The binder covered a surface of an Oscillatoriales inclusion body protein formed by several strands and the adjoining N-terminal segment, where hydrophobic side chains lay alongside lysines and an arginine. All structures and binding outcomes described here were computed, and none was measured experimentally.

Target: MSQLILFNTIKVLTVIDCETLLELYPNPSTSMSNPTSISQTNLNKTIYTVTKDIDTMTGKPGSELNIRTDVQDKDILNLIKWRVTSLSLDTDLEAEFYEVRAINCSESLIYSPRKVESGQSSYWLSIFIGSGKVIYDWKLKISDRFGNILGCLSSQ

Starting 72-residue minibinder: MKEKELRLFKESMETNLEEYGPEEFAEDFHDLIRMFKEALKEGDPPFGITLEDIEELEEHFERLMRRRRRRR

Folding the sequences together gives this model.
Amino acid sequence: MSQLILFNTIKVLTVIDCETLLELYPNPSTSMSNPTSISQTNLNKTIYTVTKDIDTMTGKPGSELNIRTDVQDKDILNLIKWRVTSLSLDTDLEAEFYEVRAINCSESLIYSPRKVESGQSSYWLSIFIGSGKVIYDWKLKISDRFGNILGCLSSQ
Amino acid sequence: MKEKELRLFKESMETNLEEYGPEEFAEDFHDLIRMFKEALKEGDPPFGITLEDIEELEEHFERLMRRRRRRR
């Protein structure tokens, strides 16, 4: 039975409660190479990840996707498009992942996430072939409207 | 990429265009092509895709977009 290749797009949004995160870490690193680690307890309080894809479920905040396929004997190419935003819509705080690494996974193939810059925003692309769990580690930059770095933090 | 795999990928493009509409499909297709080209430069292309395969997918994309513009 020959394998079929299907192209599927999974769109993910991670919302960062930047105000609460800066309260929890009032003197975070401002060095992108040496971010402040966020505890799991504080990740649970400040990071919310959602997806539109009915066949994908989120797990641990901001780091885990469970991708399912119901196609027979098929390789599915999943394009994962991942955006980040600040919860505080009326503030000047902006959130951006500046590094995303896939740690993975099951026997499925994953390709390293890559950043795309689009105008004044950015997002991340990843390819995952097959189904199963993908775990991502990321590094977060919180900045103000002038681009000043207020904090660099990591999911590690 | 094998000829059968490339054909099935093109069929999947048509399905995605119908499901998501032309603007979203175009963005997703361009992002996918970006990832393919990056993977090719690193020597680890998905499904063994070549530059020739990518060009064929890009031609198919243009054909699909032209057909859609002609509908009334």

The binder's first helix ran along target Leu4 to Phe7. Its second helix crossed the strands bearing target Leu77, Lys81 and Ile127, and the following loop reached target Tyr111 and Ile129.

## Trial 1: N16I and E38D

Per the model, N16I with E38D probably impaired recognition of the target, and the starting design remained the baseline. In the first helix, Ile16 still touched target Phe7 but lacked the amide that had hydrogen-bonded to its backbone. In the second, Asp38 gained a salt bridge to target Arg114, apparently too little to compensate.

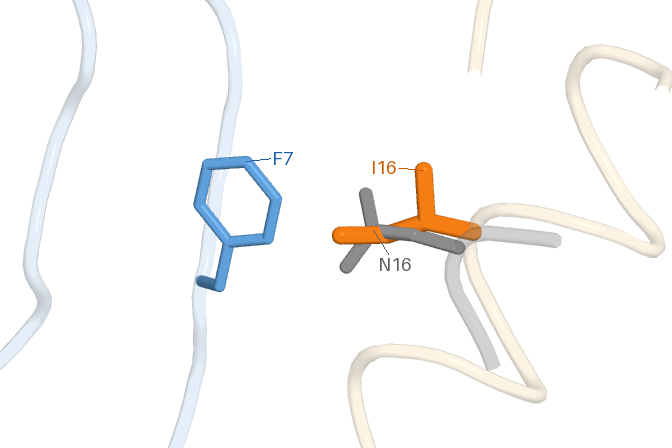
N16I beside target Phe7, with the old side chain in gray, the new one in orange and the target in blue. The close-ups each come from a single predicted structure, whose polar contacts are dashed; the text goes by what most predictions agree on, which may be fewer bonds.

## Trial 2: S12A and M35L

Swapping in S12A and M35L was predicted to give a far weaker binder. Without a hydroxyl, binder Ala12 lost the hydrogen bond to the target Phe7 backbone, and contact with target Leu6 also lapsed. In the second helix, Leu35 retained target Leu125 to Ile127 but no longer reached Arg114 as methionine had.

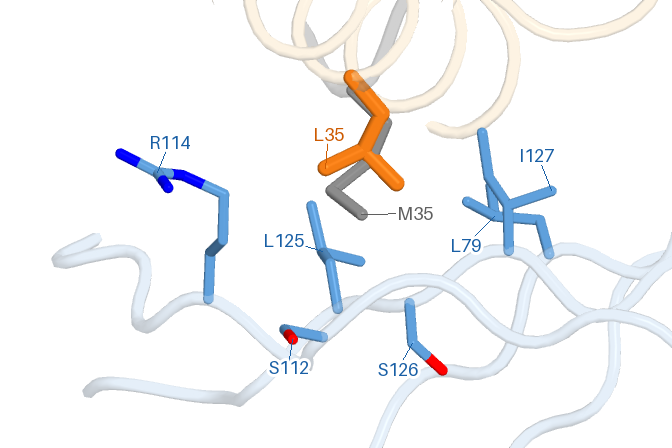
M35L with target Arg114, Leu125, Ser126 and Ile127.

## Trial 3: N16K and F47Y

In simulations, the N16K and F47Y variant was predicted to bind more favorably than the baseline, which it replaced. Binder Tyr47 preserved the loop's contacts with target Ile5, Asp75, Leu77 and Ile129 and added a hydrogen bond to the Asp75 backbone, a possible source of the gain. Binder Lys16 stayed against target Phe7 without asparagine's hydrogen bond.

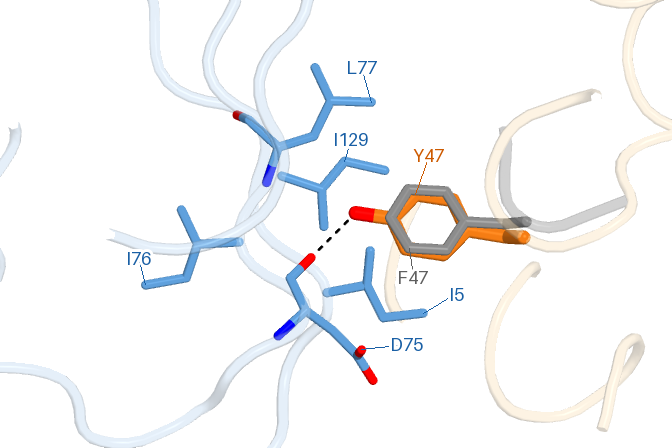
F47Y among target Ile5, Asp75, Leu77 and Ile129.

## Trial 4: L8F and L32F

According to the structural model, L8F with L32F decreased binding. Binder Phe8 met target Leu4, as leucine had. In the second helix, Phe32 added target Leu79 and Ile127 to Phe7 and Leu77. However, binder Phe36 lost target Ile127 and binder Tyr47 lost its hydrogen bond, suggesting that the extra bulk disturbed neighboring contacts.

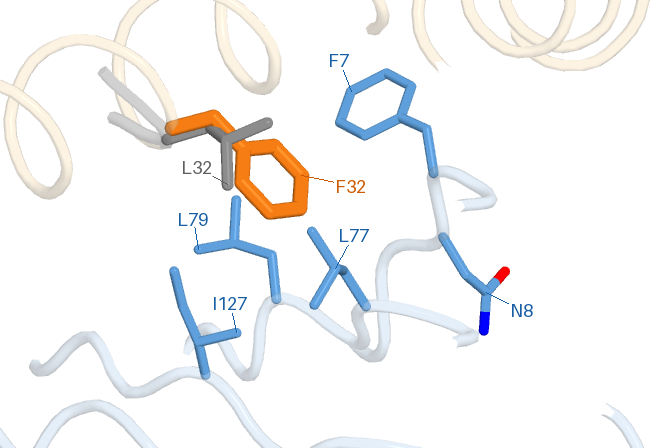
L32F with target Phe7, Leu77, Leu79 and Ile127.

## Trial 5: L32S and D44T

The model indicated that L32S with D44T probably impaired recognition. Binder Ser32 kept target Phe7 but lost Leu77, plausibly being too small and polar for this hydrophobic patch. In the binder's loop, Thr44 retained a backbone hydrogen bond to target Tyr111.

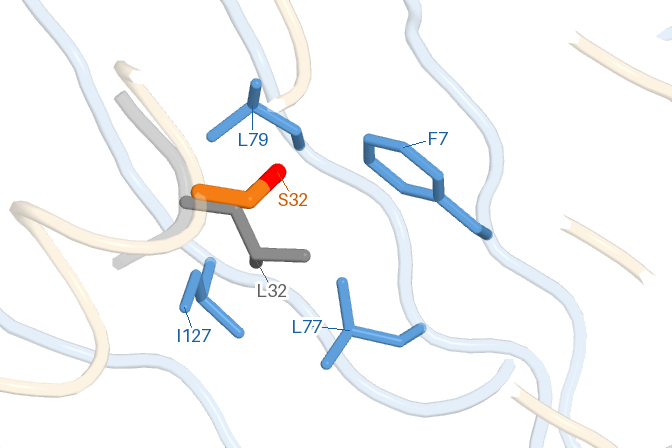
L32S near target Phe7 and Leu77.

## Trial 6: F9I and P45L

Introducing F9I and P45L was expected to leave a much weaker binder. The ring of binder Phe9 had rested against target Ile5 and Phe7, whereas the shorter, beta-branched isoleucine made no stable contact. Binder position 45 only grazed target Tyr111 either way, although removing proline may have altered the loop.

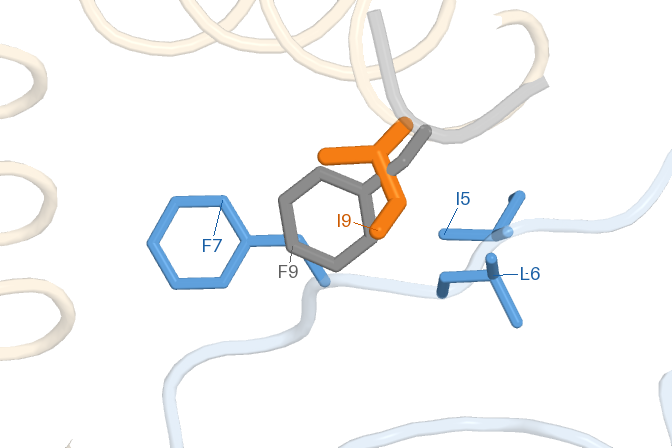
F9I beside target Ile5, Leu6 and Phe7.

## Trial 7: E24Y and P46W

The E24Y and P46W variant was computed to bind far less favorably than the baseline. In the second helix, neutral Tyr24 forfeited the salt bridge to target Lys11. In the loop, Trp46 kept target Tyr111 and reached Ile127, but binder Ala39 and Asp44 lost their interactions with that tyrosine, perhaps through crowding.

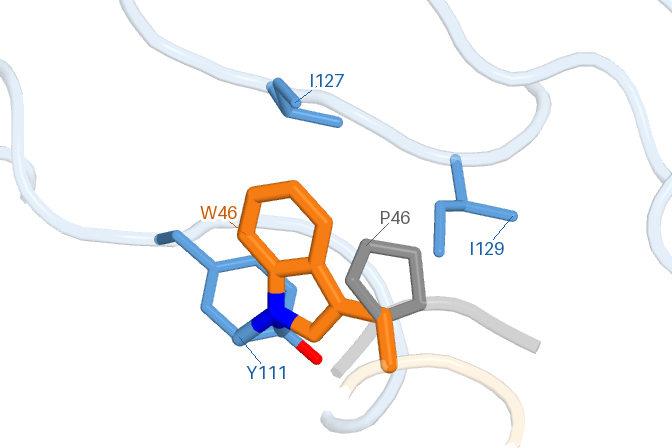
P46W with target Tyr111, Ile127 and Ile129.

## Trial 8: L8F and F9L

In the structural model, L8F with F9L increased binding, and both were carried forward. Binder Phe8 extended from target Leu4 to Gln3, while binder Leu9 held target Ile5 but released Phe7. This exchange of contacts did not clearly explain the improvement.

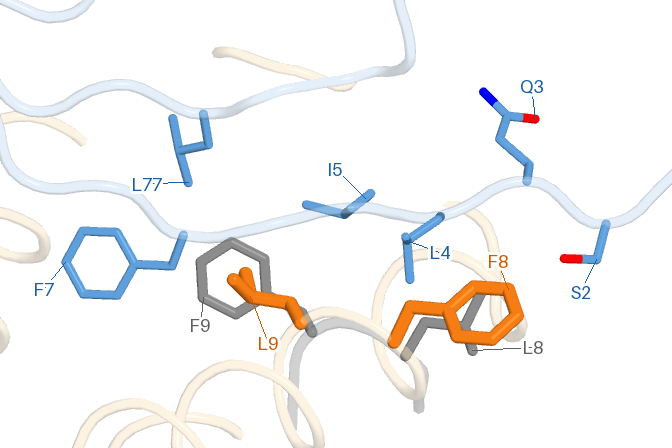
L8F and F9L along target Gln3, Leu4, Ile5 and Phe7.

## Trial 9: S12E and F36D

Per the model, S12E with F36D probably weakened recognition. Binder Glu12 touched target Leu6 and Phe7 but lost serine's hydrogen bond to the target backbone. In the second helix, Asp36 put a charge where a ring had covered target Leu77 and Ile127, and little of that contact survived.

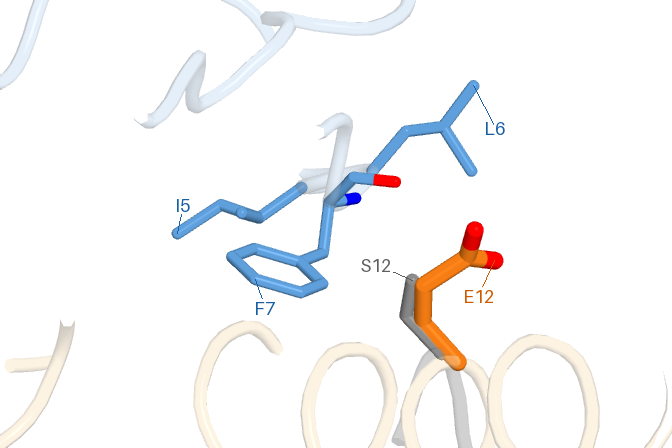
S12E beside target Ile5, Leu6 and Phe7.

## Trial 10: L32F and Y47L

Swapping in L32F and Y47L gave a weaker predicted binder. Binder Phe32 added target Asn78 and Leu79, but binder Leu47 lost target Ile5, Asp75 and Leu77, keeping only Ile129. Extra packing from the helix apparently did not offset the missing ring in the loop.

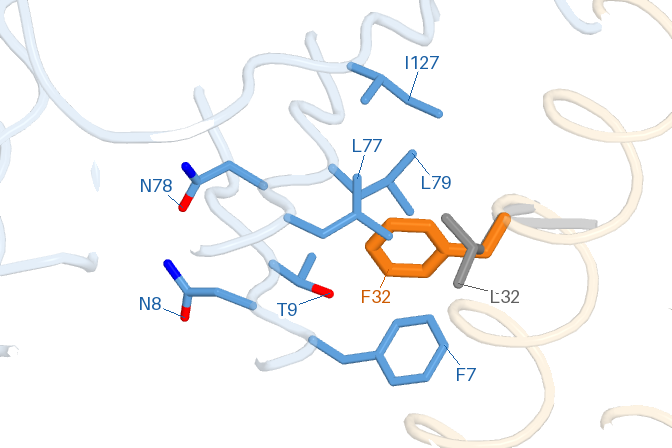
L32F with target Phe7, Leu77, Asn78 and Leu79.

## Trial 11: K16E and D31E

In simulations, the K16E and D31E variant was predicted to bind much less favorably than the baseline. Despite its reversed charge, binder Glu16 kept the contacts that lysine by then made with target Phe7 and Thr9. In the second helix, Asp31 had formed a salt bridge to target Lys81 and a hydrogen bond to Tyr123. The longer glutamate engaged target Arg114 and Tyr111 instead and the binder shifted, suggesting that length mattered as well as charge.

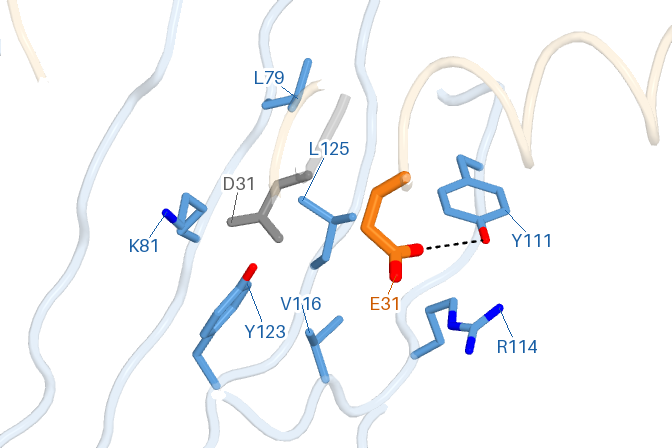
D31E among target Lys81, Tyr111, Arg114 and Tyr123.

## Trial 12: F8I and M35V

According to the structural model, F8I with M35V reduced binding. Binder Ile8 traded target Gln3 for Ile5, while binder Val35 gained target Tyr111 but lost Arg114 and Ser126. Valine's shorter reach and poorer suitability for a helix may have contributed.

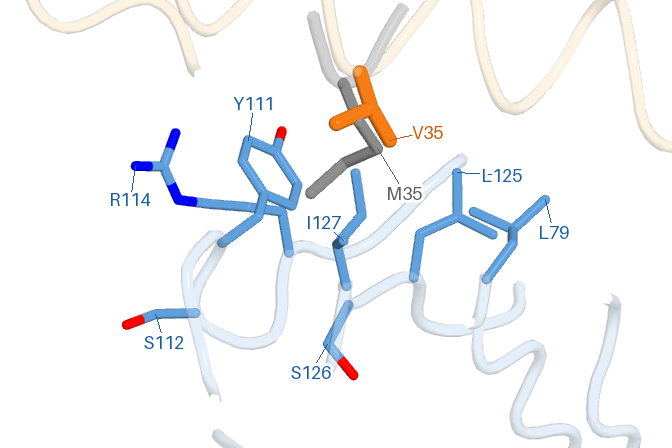
M35V with target Tyr111, Arg114, Leu125 and Ile127.

## Trial 13: D44V and Y47I

D44V with Y47I probably impaired recognition in the model. Both replacements thinned the loop's contacts: binder Val44 lost the backbone hydrogen bond to target Tyr111, and binder Ile47 only brushed target Leu77 and Ile129. Like leucine, isoleucine seemed unable to span the patch that tyrosine covered.

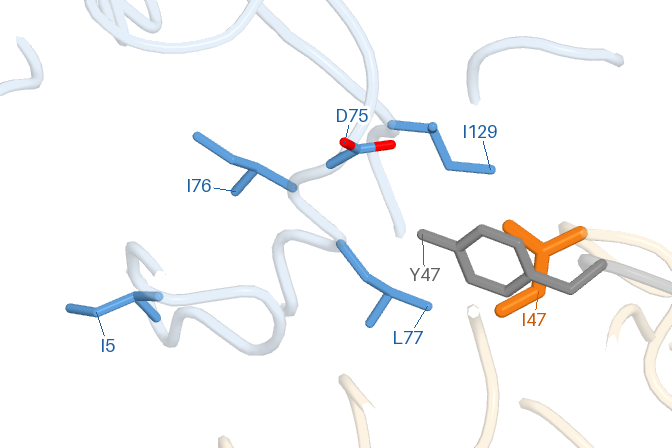
Y47I among target Ile5, Asp75, Leu77 and Ile129.

## Trial 14: F8G and E38F

Introducing F8G and E38F was predicted to yield a stronger binder, which became the baseline. Binder Gly8 gave up most contact with the target's N-terminal segment, but binder Leu9 regained target Phe7. Binder Phe38 replaced a salt bridge to target Arg114 with packing. Aromatic rings can lie favorably against arginine, though neither replacement was tested alone.

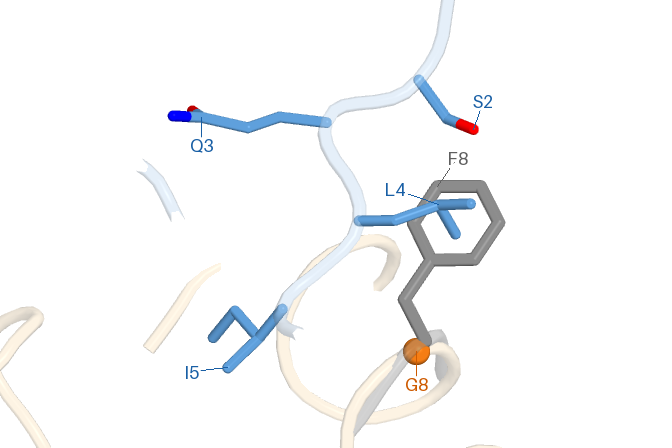
F8G beside target Gln3, Leu4 and Ile5.

## Trial 15: L9W and D31F

The L9W and D31F variant was computed to bind far less favorably than the baseline. Binder Trp9 retained target Ile5 and Phe7. Binder Phe31 lay against target Tyr111, Leu125 and Ile127 but lost aspartate's polar links to target Lys81 and Tyr123. The binder moved again, consistent with those links helping to position it.

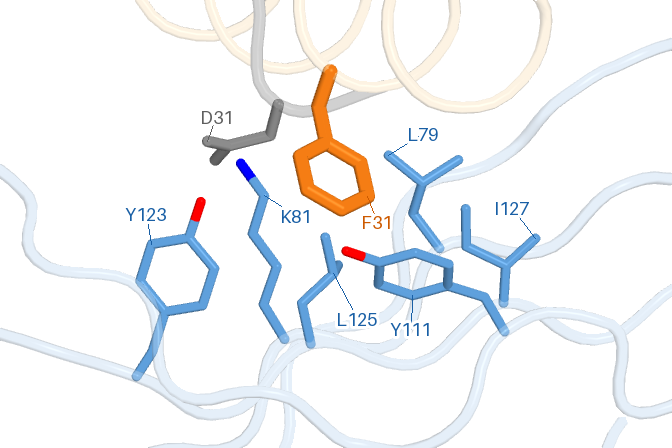
D31F with target Lys81, Tyr111, Tyr123 and Leu125.

## Trial 16: L9P and K16R

In the structural model, L9P with K16R sharply decreased binding. Binder Pro9 lost target Ile5 and Phe7, and although binder Arg16 hydrogen-bonded to target Phe7 and Asn8, the binder shifted and its Ser12 lost its hydrogen bond. Proline, which lacks a backbone NH, may have distorted the first helix.

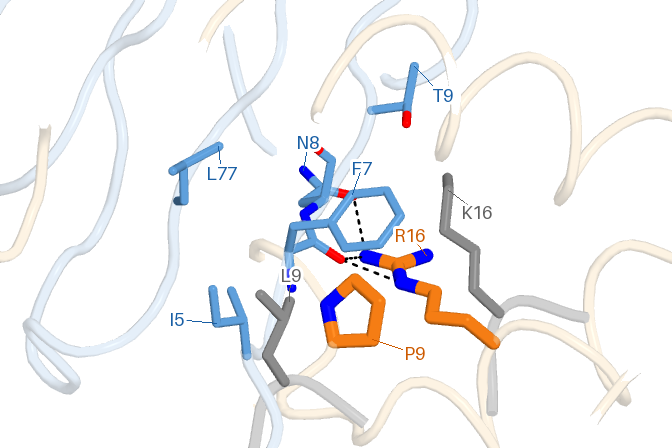
K16R and L9P along target Ile5, Phe7, Asn8 and Thr9.

## Trial 17: K4H and D44Y

Per the model, K4H with D44Y probably left recognition about the same, and the baseline was retained. In the first helix, His4 kept target Ser2 and added Gln3. In the loop, Tyr44 gained packing and a backbone hydrogen bond with target Tyr111. These additions brought no evident net benefit.

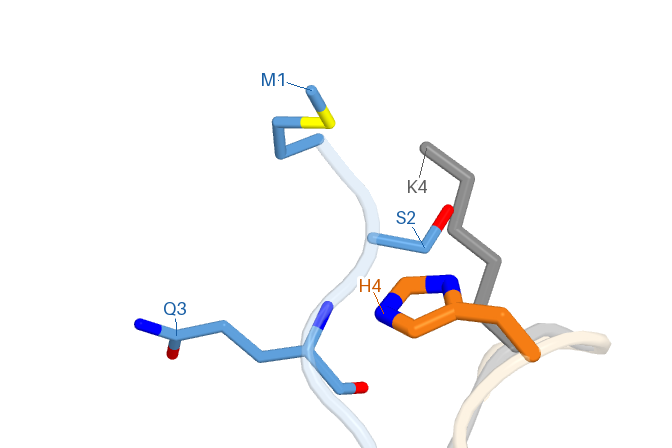
K4H beside target Met1, Ser2 and Gln3.

## The resulting design

The best design came from trial 14 and was predicted to bind far better than the start, with a confidently modelled interface. Relative to the start, it carried L8G, F9L, N16K, E38F and F47Y.

Final sequence: MKEKELRGLKESMETKLEEYGPEEFAEDFHDLIRMFKFALKEGDPPYGITLEDIEELEEHFERLMRRRRRRR

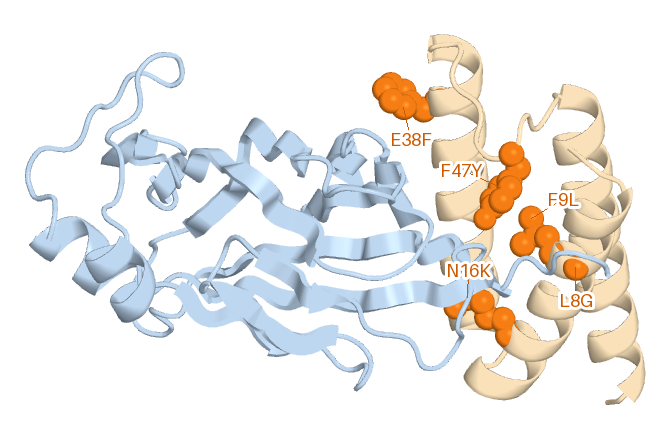
The final complex, with the target in pale blue, the binder in pale orange and side chains differing from the start as orange spheres.

## What the target favored

Because replacements came in pairs, preferences at single positions remained inferences. The predictions favored hydrophobic coverage of the strands: binder Leu32 and Phe36 over target Leu77, a long, flexible Met35 over target Leu125 and Ile127, and an aromatic residue at binder position 47 spanning target Ile5, Leu77 and Ile129. Leucine or phenylalanine at binder position 9 suited target Ile5, and phenylalanine at binder position 38 suited target Arg114. Binder position 8 did not need a large side chain.

The predictions also favored precisely placed polar groups on the binder: Ser12 for the target Phe7 backbone, Asp31 for target Lys81 and Tyr123, and Glu24 for target Lys11. Binder Asp28 bridged both lysines but was never varied. Designs fared worse with replacements at binder positions 12, 24 or 31, polar residues at 32 or 36, extra bulk at 32 or 46, branched aliphatic residues at 35 or 47, or proline within the first helix.